A lysine sits in the glycine-rich, phosphate-binding loop of adenosylcobinamide kinase, offering a positive charge beside a run of backbone amides. This enzyme, from the Cyanobacteriota/Melainabacteria group, is the target of a 70-residue helical minibinder. Every structure here is a prediction, and the effect of each sequence change is inferred from computation, with nothing measured.

Target sequence: MLNSKITKVSGFKAKLGPGEIEKLSNTAKIHGLSNLTLITGGARSGKSLLAEQLGRESETPVVYLATMEEMHDDPETIMRIDLHRSRRPDDWTTIEAPFNLSDAILKLSDQKQTCIIDCLSLLISNILLKTNGEGTHFPEAREEVLTEIGKVLNAMGQRQDVKFVAVTNEVGSGIVPENALARSYRDLLGETNQIVAQAANAVFLMCVGLKLQLK

Starting binder: MITRSDLFRGVRREAASDPEKSAEADEILDDFLDDPTDNSADFVARLLSLLAKLIGDPTFEDLFAYARRR

Co-folded model of the target and the binder:
Amino acid sequence: MLNSKITKVSGFKAKLGPGEIEKLSNTAKIHGLSNLTLITGGARSGKSLLAEQLGRESETPVVYLATMEEMHDDPETIMRIDLHRSRRPDDWTTIEAPFNLSDAILKLSDQKQTCIIDCLSLLISNILLKTNGEGTHFPEAREEVLTEIGKVLNAMGQRQDVKFVAVTNEVGSGIVPENALARSYRDLLGETNQIVAQAANAVFLMCVGLKLQLK
Amino acid sequence: MITRSDLFRGVRREAASDPEKSAEADEILDDFLDDPTDNSADFVARLLSLLAKLIGDPTFEDLFAYARRR
């Protein structure tokens, strides 16, 4: 059944070693994700600027998949978020996909285009918070995150007409959080970054506004 | 479901009687809003760490209860 192949990645586990990371990306690894570039880096490293540059240089239509969910609490906070959104070129299409990013990818129009995903770290936190709000424990939240990441990679493999530029955060060089819960979150983000990086054709590390190609 | 806005509001509410923790919460939000993409990983982690200082080391279940209460 095509949907079960797309929506499930066999062998996903609550705790993953290097060999199990390979299983999560098996479809992508077997066929290659020649259409995926991953951009990572720390705070204020220029990740989004590089993604925008790659979009402008692509000479294709650009779609921006935004994973930031609405903050509904404070008008001044909303205004600051809207200001960030307004910096995008007017001719780019923006699709908001704070959840179910894999479905959003599959629903992109059938054309040669560039898709900027900004960003995977926001997606992961969205899923974590949603899952906990529904009474789920961290191991179940982690499983849901890893399942969605697997679906995203599979959807990218099915959309070879699209060039993907995905942005995420580098977490290995930051301050280690003081409590176990915060550390578990940072570990999950690092875990997903490894999975995506293994599937990607190109990986860039942004540091101080400069790019270093890691793959 | 809870959002990152719900999480922030819960933490800010718990910090309301402590000026240093209130300032820390506001700094976390400010850093996030300066560049949400660049700072998104730290936002949740820093809020969880601050919450732990305010209420003791919470479980994920406790996190949900505090964030939902507003």

In the starting model, binder Asp38 pairs with that lysine, the target's Lys47, while the binder's four helices spread over the surrounding surface. Each mutant is compared with the parent sequence, meaning the best design so far. Substitutions are always in the binder, and the residues they contact belong to the target.

L7M+D42H is predicted to be deleterious. Leu7 in the first helix only grazes the target's Leu129, and Asp42 in the third has no stable partner. The model cannot place this mutant with confidence, and such sparse contacts do not explain why.

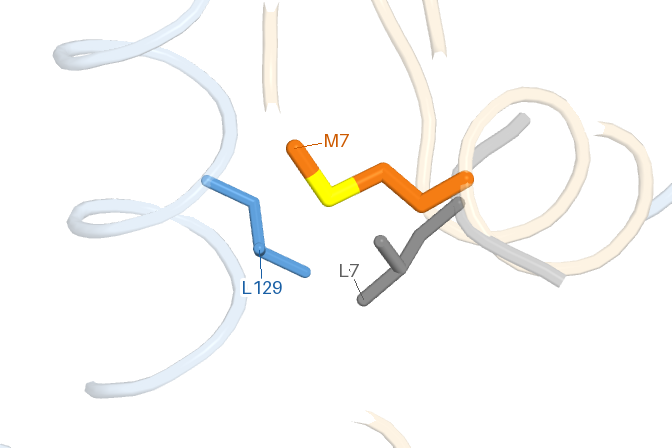
L7M beside target Leu129, with the old side chain in gray, the new one in orange and target residues in blue. These views use one predicted model apiece and draw its polar contacts as dashes; some don't hold up in repeat predictions, and the text doesn't count them.

L33I+D38Y scores below the parent sequence, with no reliable docking. Leu33 in the second helix normally rests against the target's Thr77, Arg80 and Ile81. Asp38, in the third, forms the Lys47 salt bridge and hydrogen bonds to the backbone of target Arg44. Tyrosine is bulky and uncharged, so it plausibly suits this loop poorly, though either substitution could be responsible.

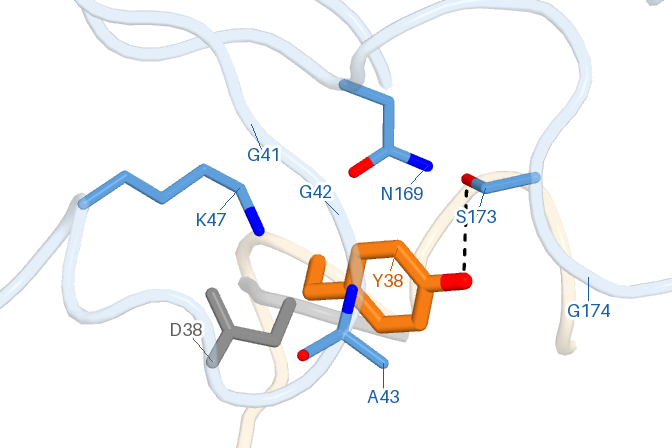
D38Y among target residues including Gly42, Ala43, Lys47 and Asn169.

I2P+F60L gives a predicted loss. Ile2, near the binder's N-terminus, touches the target's Leu129 and Gly133, while Phe60 in the fourth helix lies against Asn132, Phe138 and Leu181. Proline restricts the backbone and leucine offers less surface than a ring, but the mutant's placement is too uncertain to show which matters.

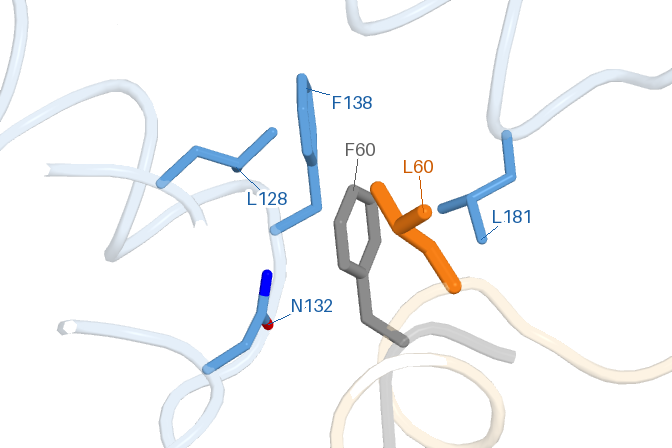
F60L laid onto the earlier design's pose, with target Leu128, Asn132, Phe138 and Leu181.

S5K+L33Q is predicted to be deleterious. Ser5 in the first helix, which contacts the target's Met71, becomes long and charged, and Leu33 becomes polar. No trustworthy arrangement emerges, and the two effects cannot be separated.

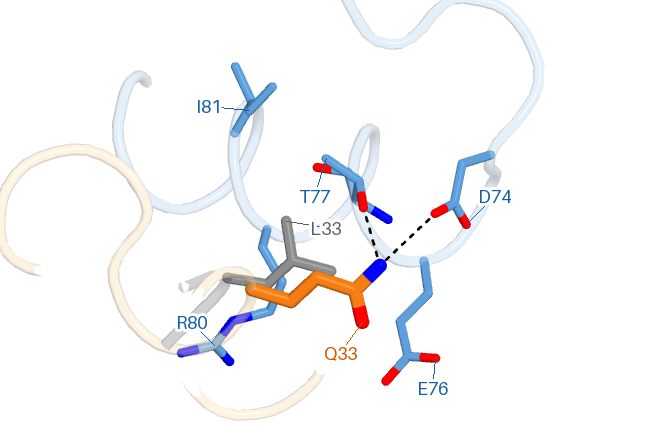
L33Q near target Thr77, Arg80 and Ile81.

L33E scores below the parent sequence, again without a dependable pose. Here position 33 changes alone. Glutamate might seem a natural partner for the target's Arg80, but the result suggests that leucine's nonpolar packing against that helix is worth more than an opposite charge.

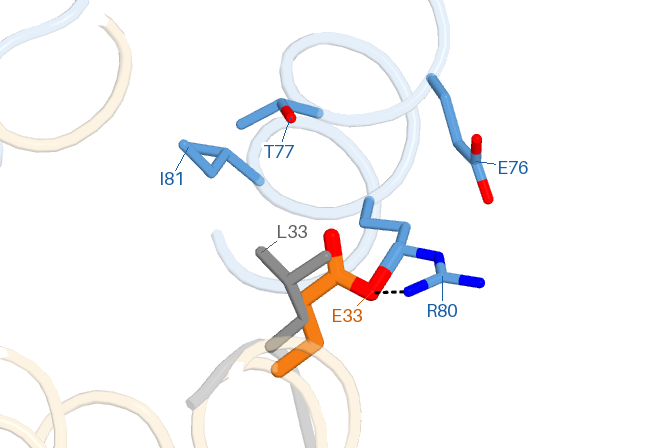
L33E with target Glu76, Thr77, Arg80 and Ile81.

R4H+S49Y is predicted to be neutral. In the first helix, histidine keeps Arg4's hydrogen bonds to the target's Ser125 and Asn126, and exchanges contact with Met71 for Leu129. In the third, Tyr49 gives up serine's hydrogen bond to Asn179 and leans on Pro177. These trades may simply balance, and the parent sequence stays.

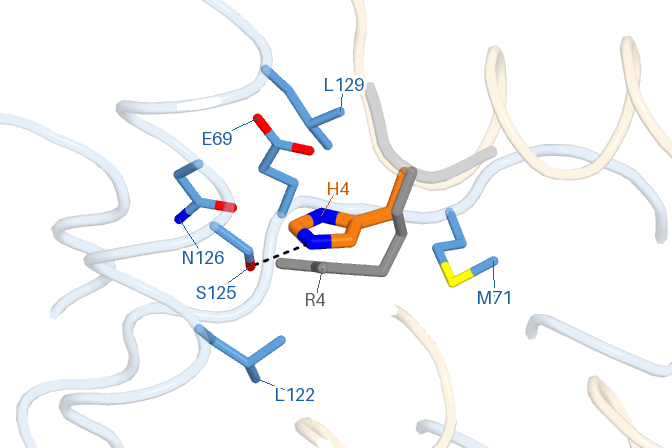
R4H among target residues including Met71, Ser125, Asn126 and Leu129.

L7F+L33H brings a predicted loss and leaves the binder's position unresolved. Phenylalanine enlarges a side chain that hardly reaches the target, while histidine puts a polar ring where leucine met Thr77, Arg80 and Ile81. The latter fits the pattern at position 33, although Phe7 may contribute.

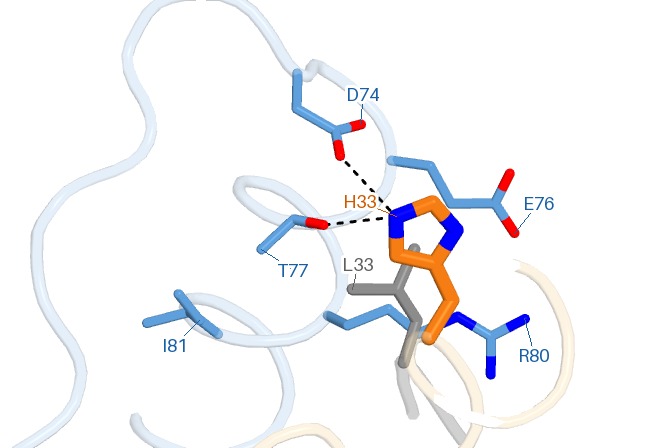
L7F's partner substitution, L33H, beside target Thr77, Arg80 and Ile81.

D42N+V44I scores level with the parent sequence. Both sit in the third helix. Asn42 brushes the target's Ala43, and Ile44 reaches Tyr185, whereas valine only skimmed Ser125. The added contact yields no clear benefit, and neither substitution is kept.

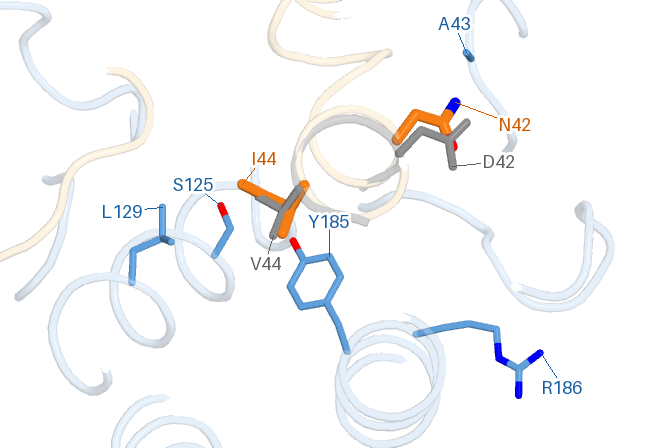
D42N+V44I with target residues including Ala43, Ser125 and Tyr185.

L33F+D38T is predicted to be deleterious, and the model finds no convincing complex. Phenylalanine keeps position 33 hydrophobic but changes its shape, while threonine removes the charge that pairs with the target's Lys47. Either change, or both, could account for the loss.

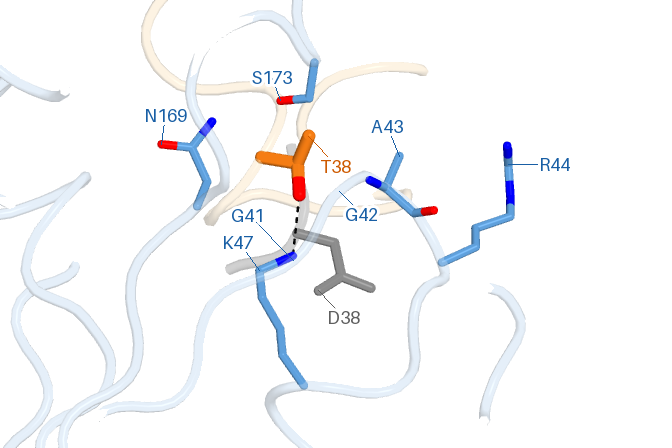
D38T near target Ala43, Arg44, Lys47 and Asn169.

A45I produces a large predicted gain. Alanine in the third helix touches only the target's Ala182, whereas isoleucine reaches Val171, Pro177 and Tyr185. A branched, nonpolar side chain seems to fill a hydrophobic hollow that a methyl group leaves mostly empty. This mutant becomes the parent sequence.

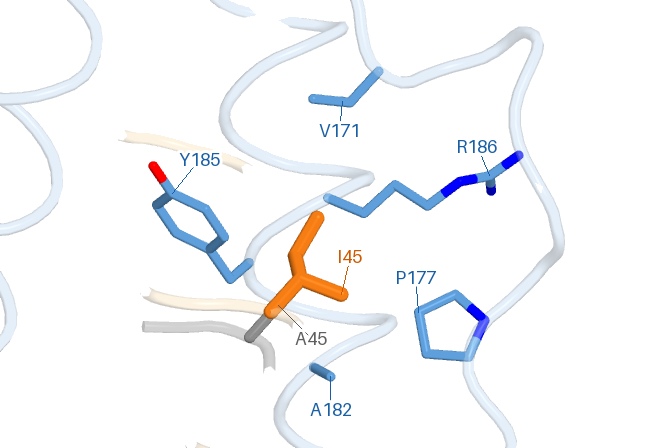
A45I among target residues including Val171, Pro177, Ala182 and Tyr185.

S22R+F60Y is predicted to be beneficial. Position 22, in the second helix, has no lasting target contact before or after. By now Phe60 lies among the target's Leu128, Asn132, Thr136, His137, Phe138, Ala141 and Leu181. Tyrosine preserves that packing and adds hydrogen bonds to the backbone of Leu128 and Asn132. Its hydroxyl is the likelier source of the gain, though it is not tested alone. Both substitutions carry forward.

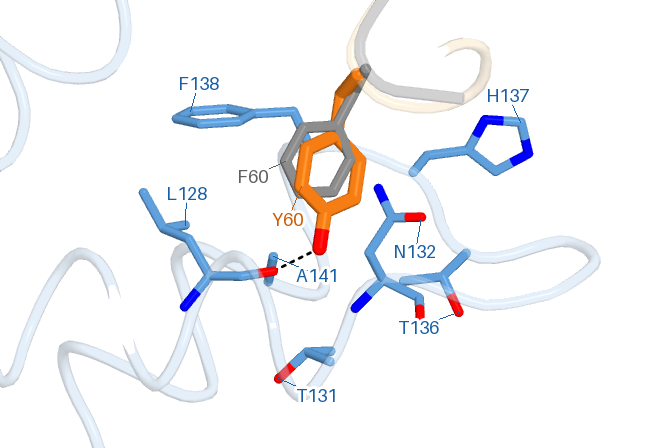
F60Y with target residues including Leu128, Asn132, His137 and Phe138.

I45H+P58S scores far below the parent sequence, with no credible placement. Histidine brings a polar ring to the hollow lined by the target's Val171, Pro177 and Tyr185, a likely mismatch. Serine also replaces a loop proline that just reaches Leu181, and the added flexibility may play a part.

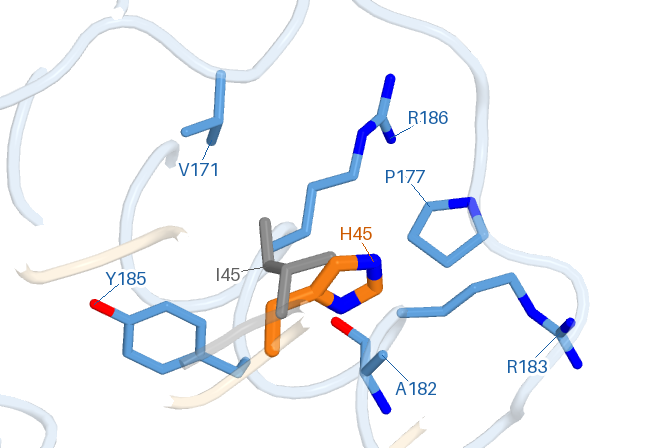
I45H laid onto the earlier design's pose, near target Val171, Pro177 and Tyr185.

S5R+I45W results in a large predicted loss. Arg5 trades serine's contact with the target's Met71 for a salt bridge to Asp73. Trp45 retains Pro177 but loses Val171 and Tyr185, and binder Asp38 sheds some hydrogen bonds to the phosphate-binding loop. Tryptophan may be too big for the hollow, although Arg5 cannot be excluded as a cause.

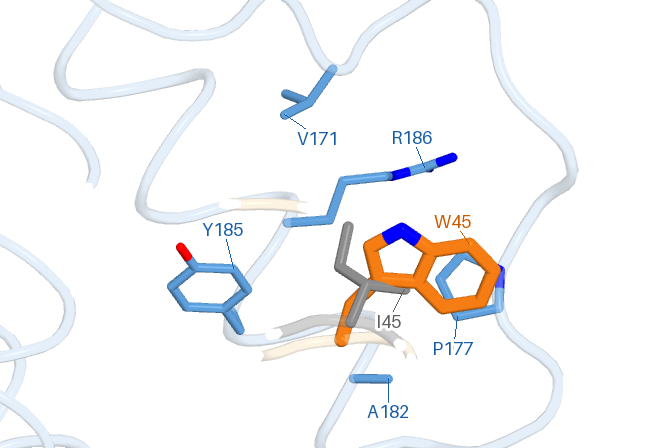
I45W beside target Val171, Pro177 and Tyr185.

Y60A is predicted to be strongly deleterious. Alanine keeps none of tyrosine's packing or hydrogen bonds, and binder Ile2 and Phe64 also lose contacts with the target's Asn132. This single substitution suggests that the ring anchors this end of the interface.

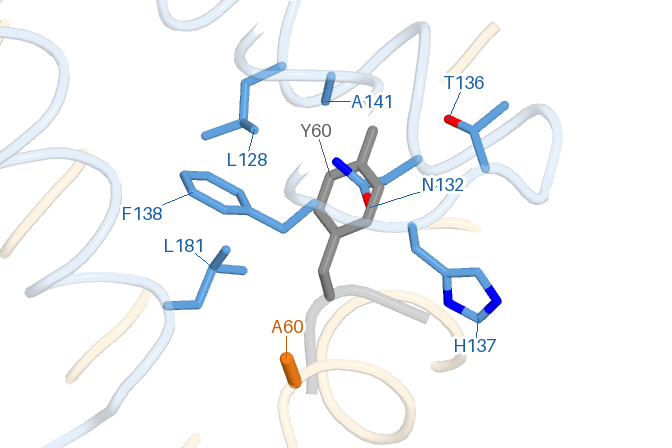
Y60A with target residues including Leu128, Asn132, Phe138 and Leu181.

N39Y scores far below the parent sequence. Asn39, early in the third helix, hydrogen bonds to the backbone of the target's Arg44, while tyrosine merely lies against Ala43. Binder Asp31 also loses its salt bridge to Arg44. New polar contacts appear elsewhere, but apparently cannot make up for the disturbed fit at this loop.

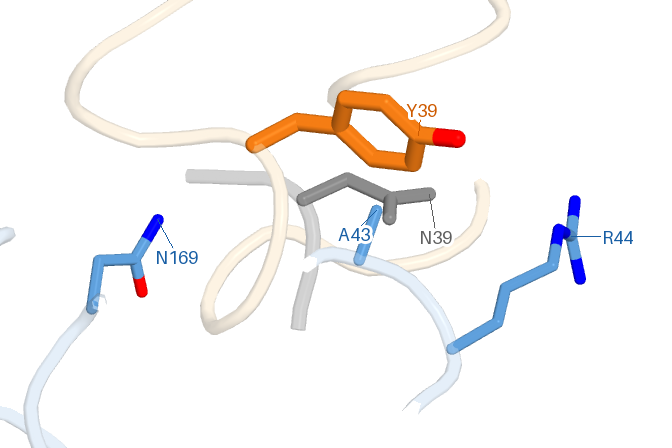
N39Y near target Ala43, Arg44 and Asn169.

L48F+P58L gives a predicted gain. In the third helix, Phe48 keeps leucine's contacts with the target's Leu181 and Ala182 and extends to Leu129 and Tyr185. Leu58 forms a backbone-to-backbone hydrogen bond with Leu181, plausibly using the amide hydrogen that proline lacks. Either could drive the improvement, and both join the parent sequence.

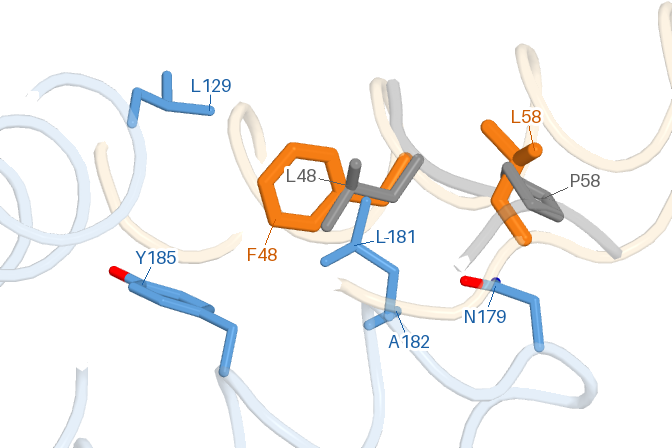
L48F+P58L among target Leu129, Asn179, Leu181, Ala182 and Tyr185.

D31S+S40Q is predicted to be deleterious. Ser31, in the second helix, cannot maintain aspartate's salt bridge with the target's Arg44. Gln40, in the third, still touches Leu122 and adds Cys119, but hydrogen bonds to Asp118 in place of Asn169. The lost charge pair or the longer side chain could explain the drop.

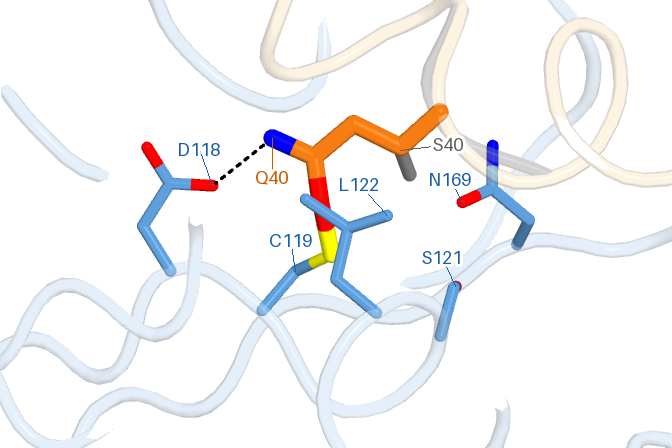
S40Q with target residues including Asp118, Cys119, Leu122 and Asn169.

Y60L+F64L leads to a large predicted loss. Leu60 still touches the target's Leu128, Phe138 and Leu181, but loses tyrosine's hydrogen bonds and wider packing. Leu64, a turn further along the fourth helix, leaves Asn132, Gly133 and Glu134 for Leu129 and Thr136. Hydrophobicity alone appears insufficient here, though the share due to each ring is unknown.

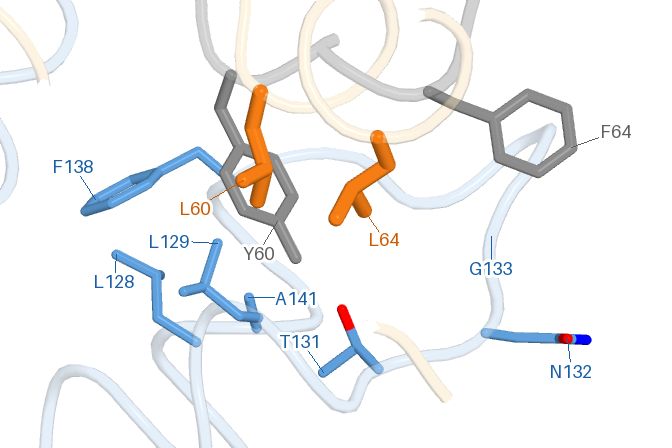
Y60L+F64L among target residues including Leu128, Leu129, Asn132 and Phe138.

The best design overall carries S22R+A45I+L48F+P58L+F60Y. It scores far above the starting binder, and its interface is predicted with confidence.

Final binder: MITRSDLFRGVRREAASDPEKRAEADEILDDFLDDPTDNSADFVIRLFSLLAKLIGDLTYEDLFAYARRR

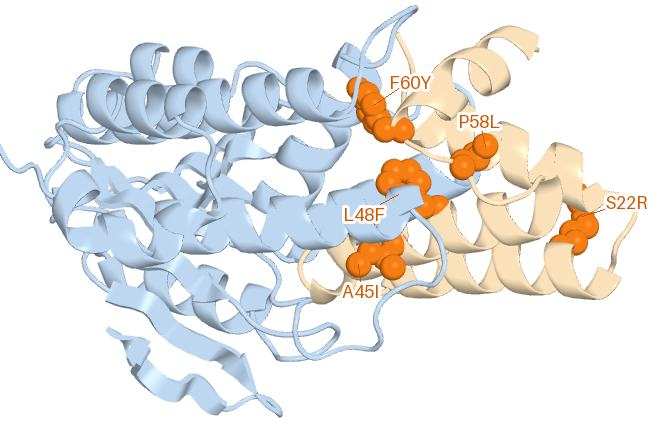
The final complex, with the target in pale blue, the binder in pale orange and side chains that differ from the start as orange spheres.

For this target, the predictions favor hydrophobic side chains of the right shape combined with a closely fitted polar network. The clearest preferences are at binder positions 45 and 60. Isoleucine at 45 suits the target's Val171, Pro177 and Tyr185, where alanine falls short and mutants carrying histidine or tryptophan fare badly. Position 60 calls for an aromatic ring between the target's Leu128, Phe138 and Leu181, ideally tyrosine with its bonds to the target backbone, and should not be shrunk. Binder Phe48 and Leu58 are favored as a pair, and Phe64 is best retained. Leu33 should stay against the target's Thr77, Arg80 and Ile81, since every mutant replacing it scores lower, even those with another hydrophobic residue.

Around the phosphate-binding loop, the predictions favor compact polar side chains: Asp38 for the target's Lys47, Asn39 and Asp31 for Arg44, and Ser40 for Asn169. The evidence is direct for Asn39 and comes from paired substitutions for the rest. Avoid adding bulky rings or removing negative charges there, even when the replacement makes new contacts of its own.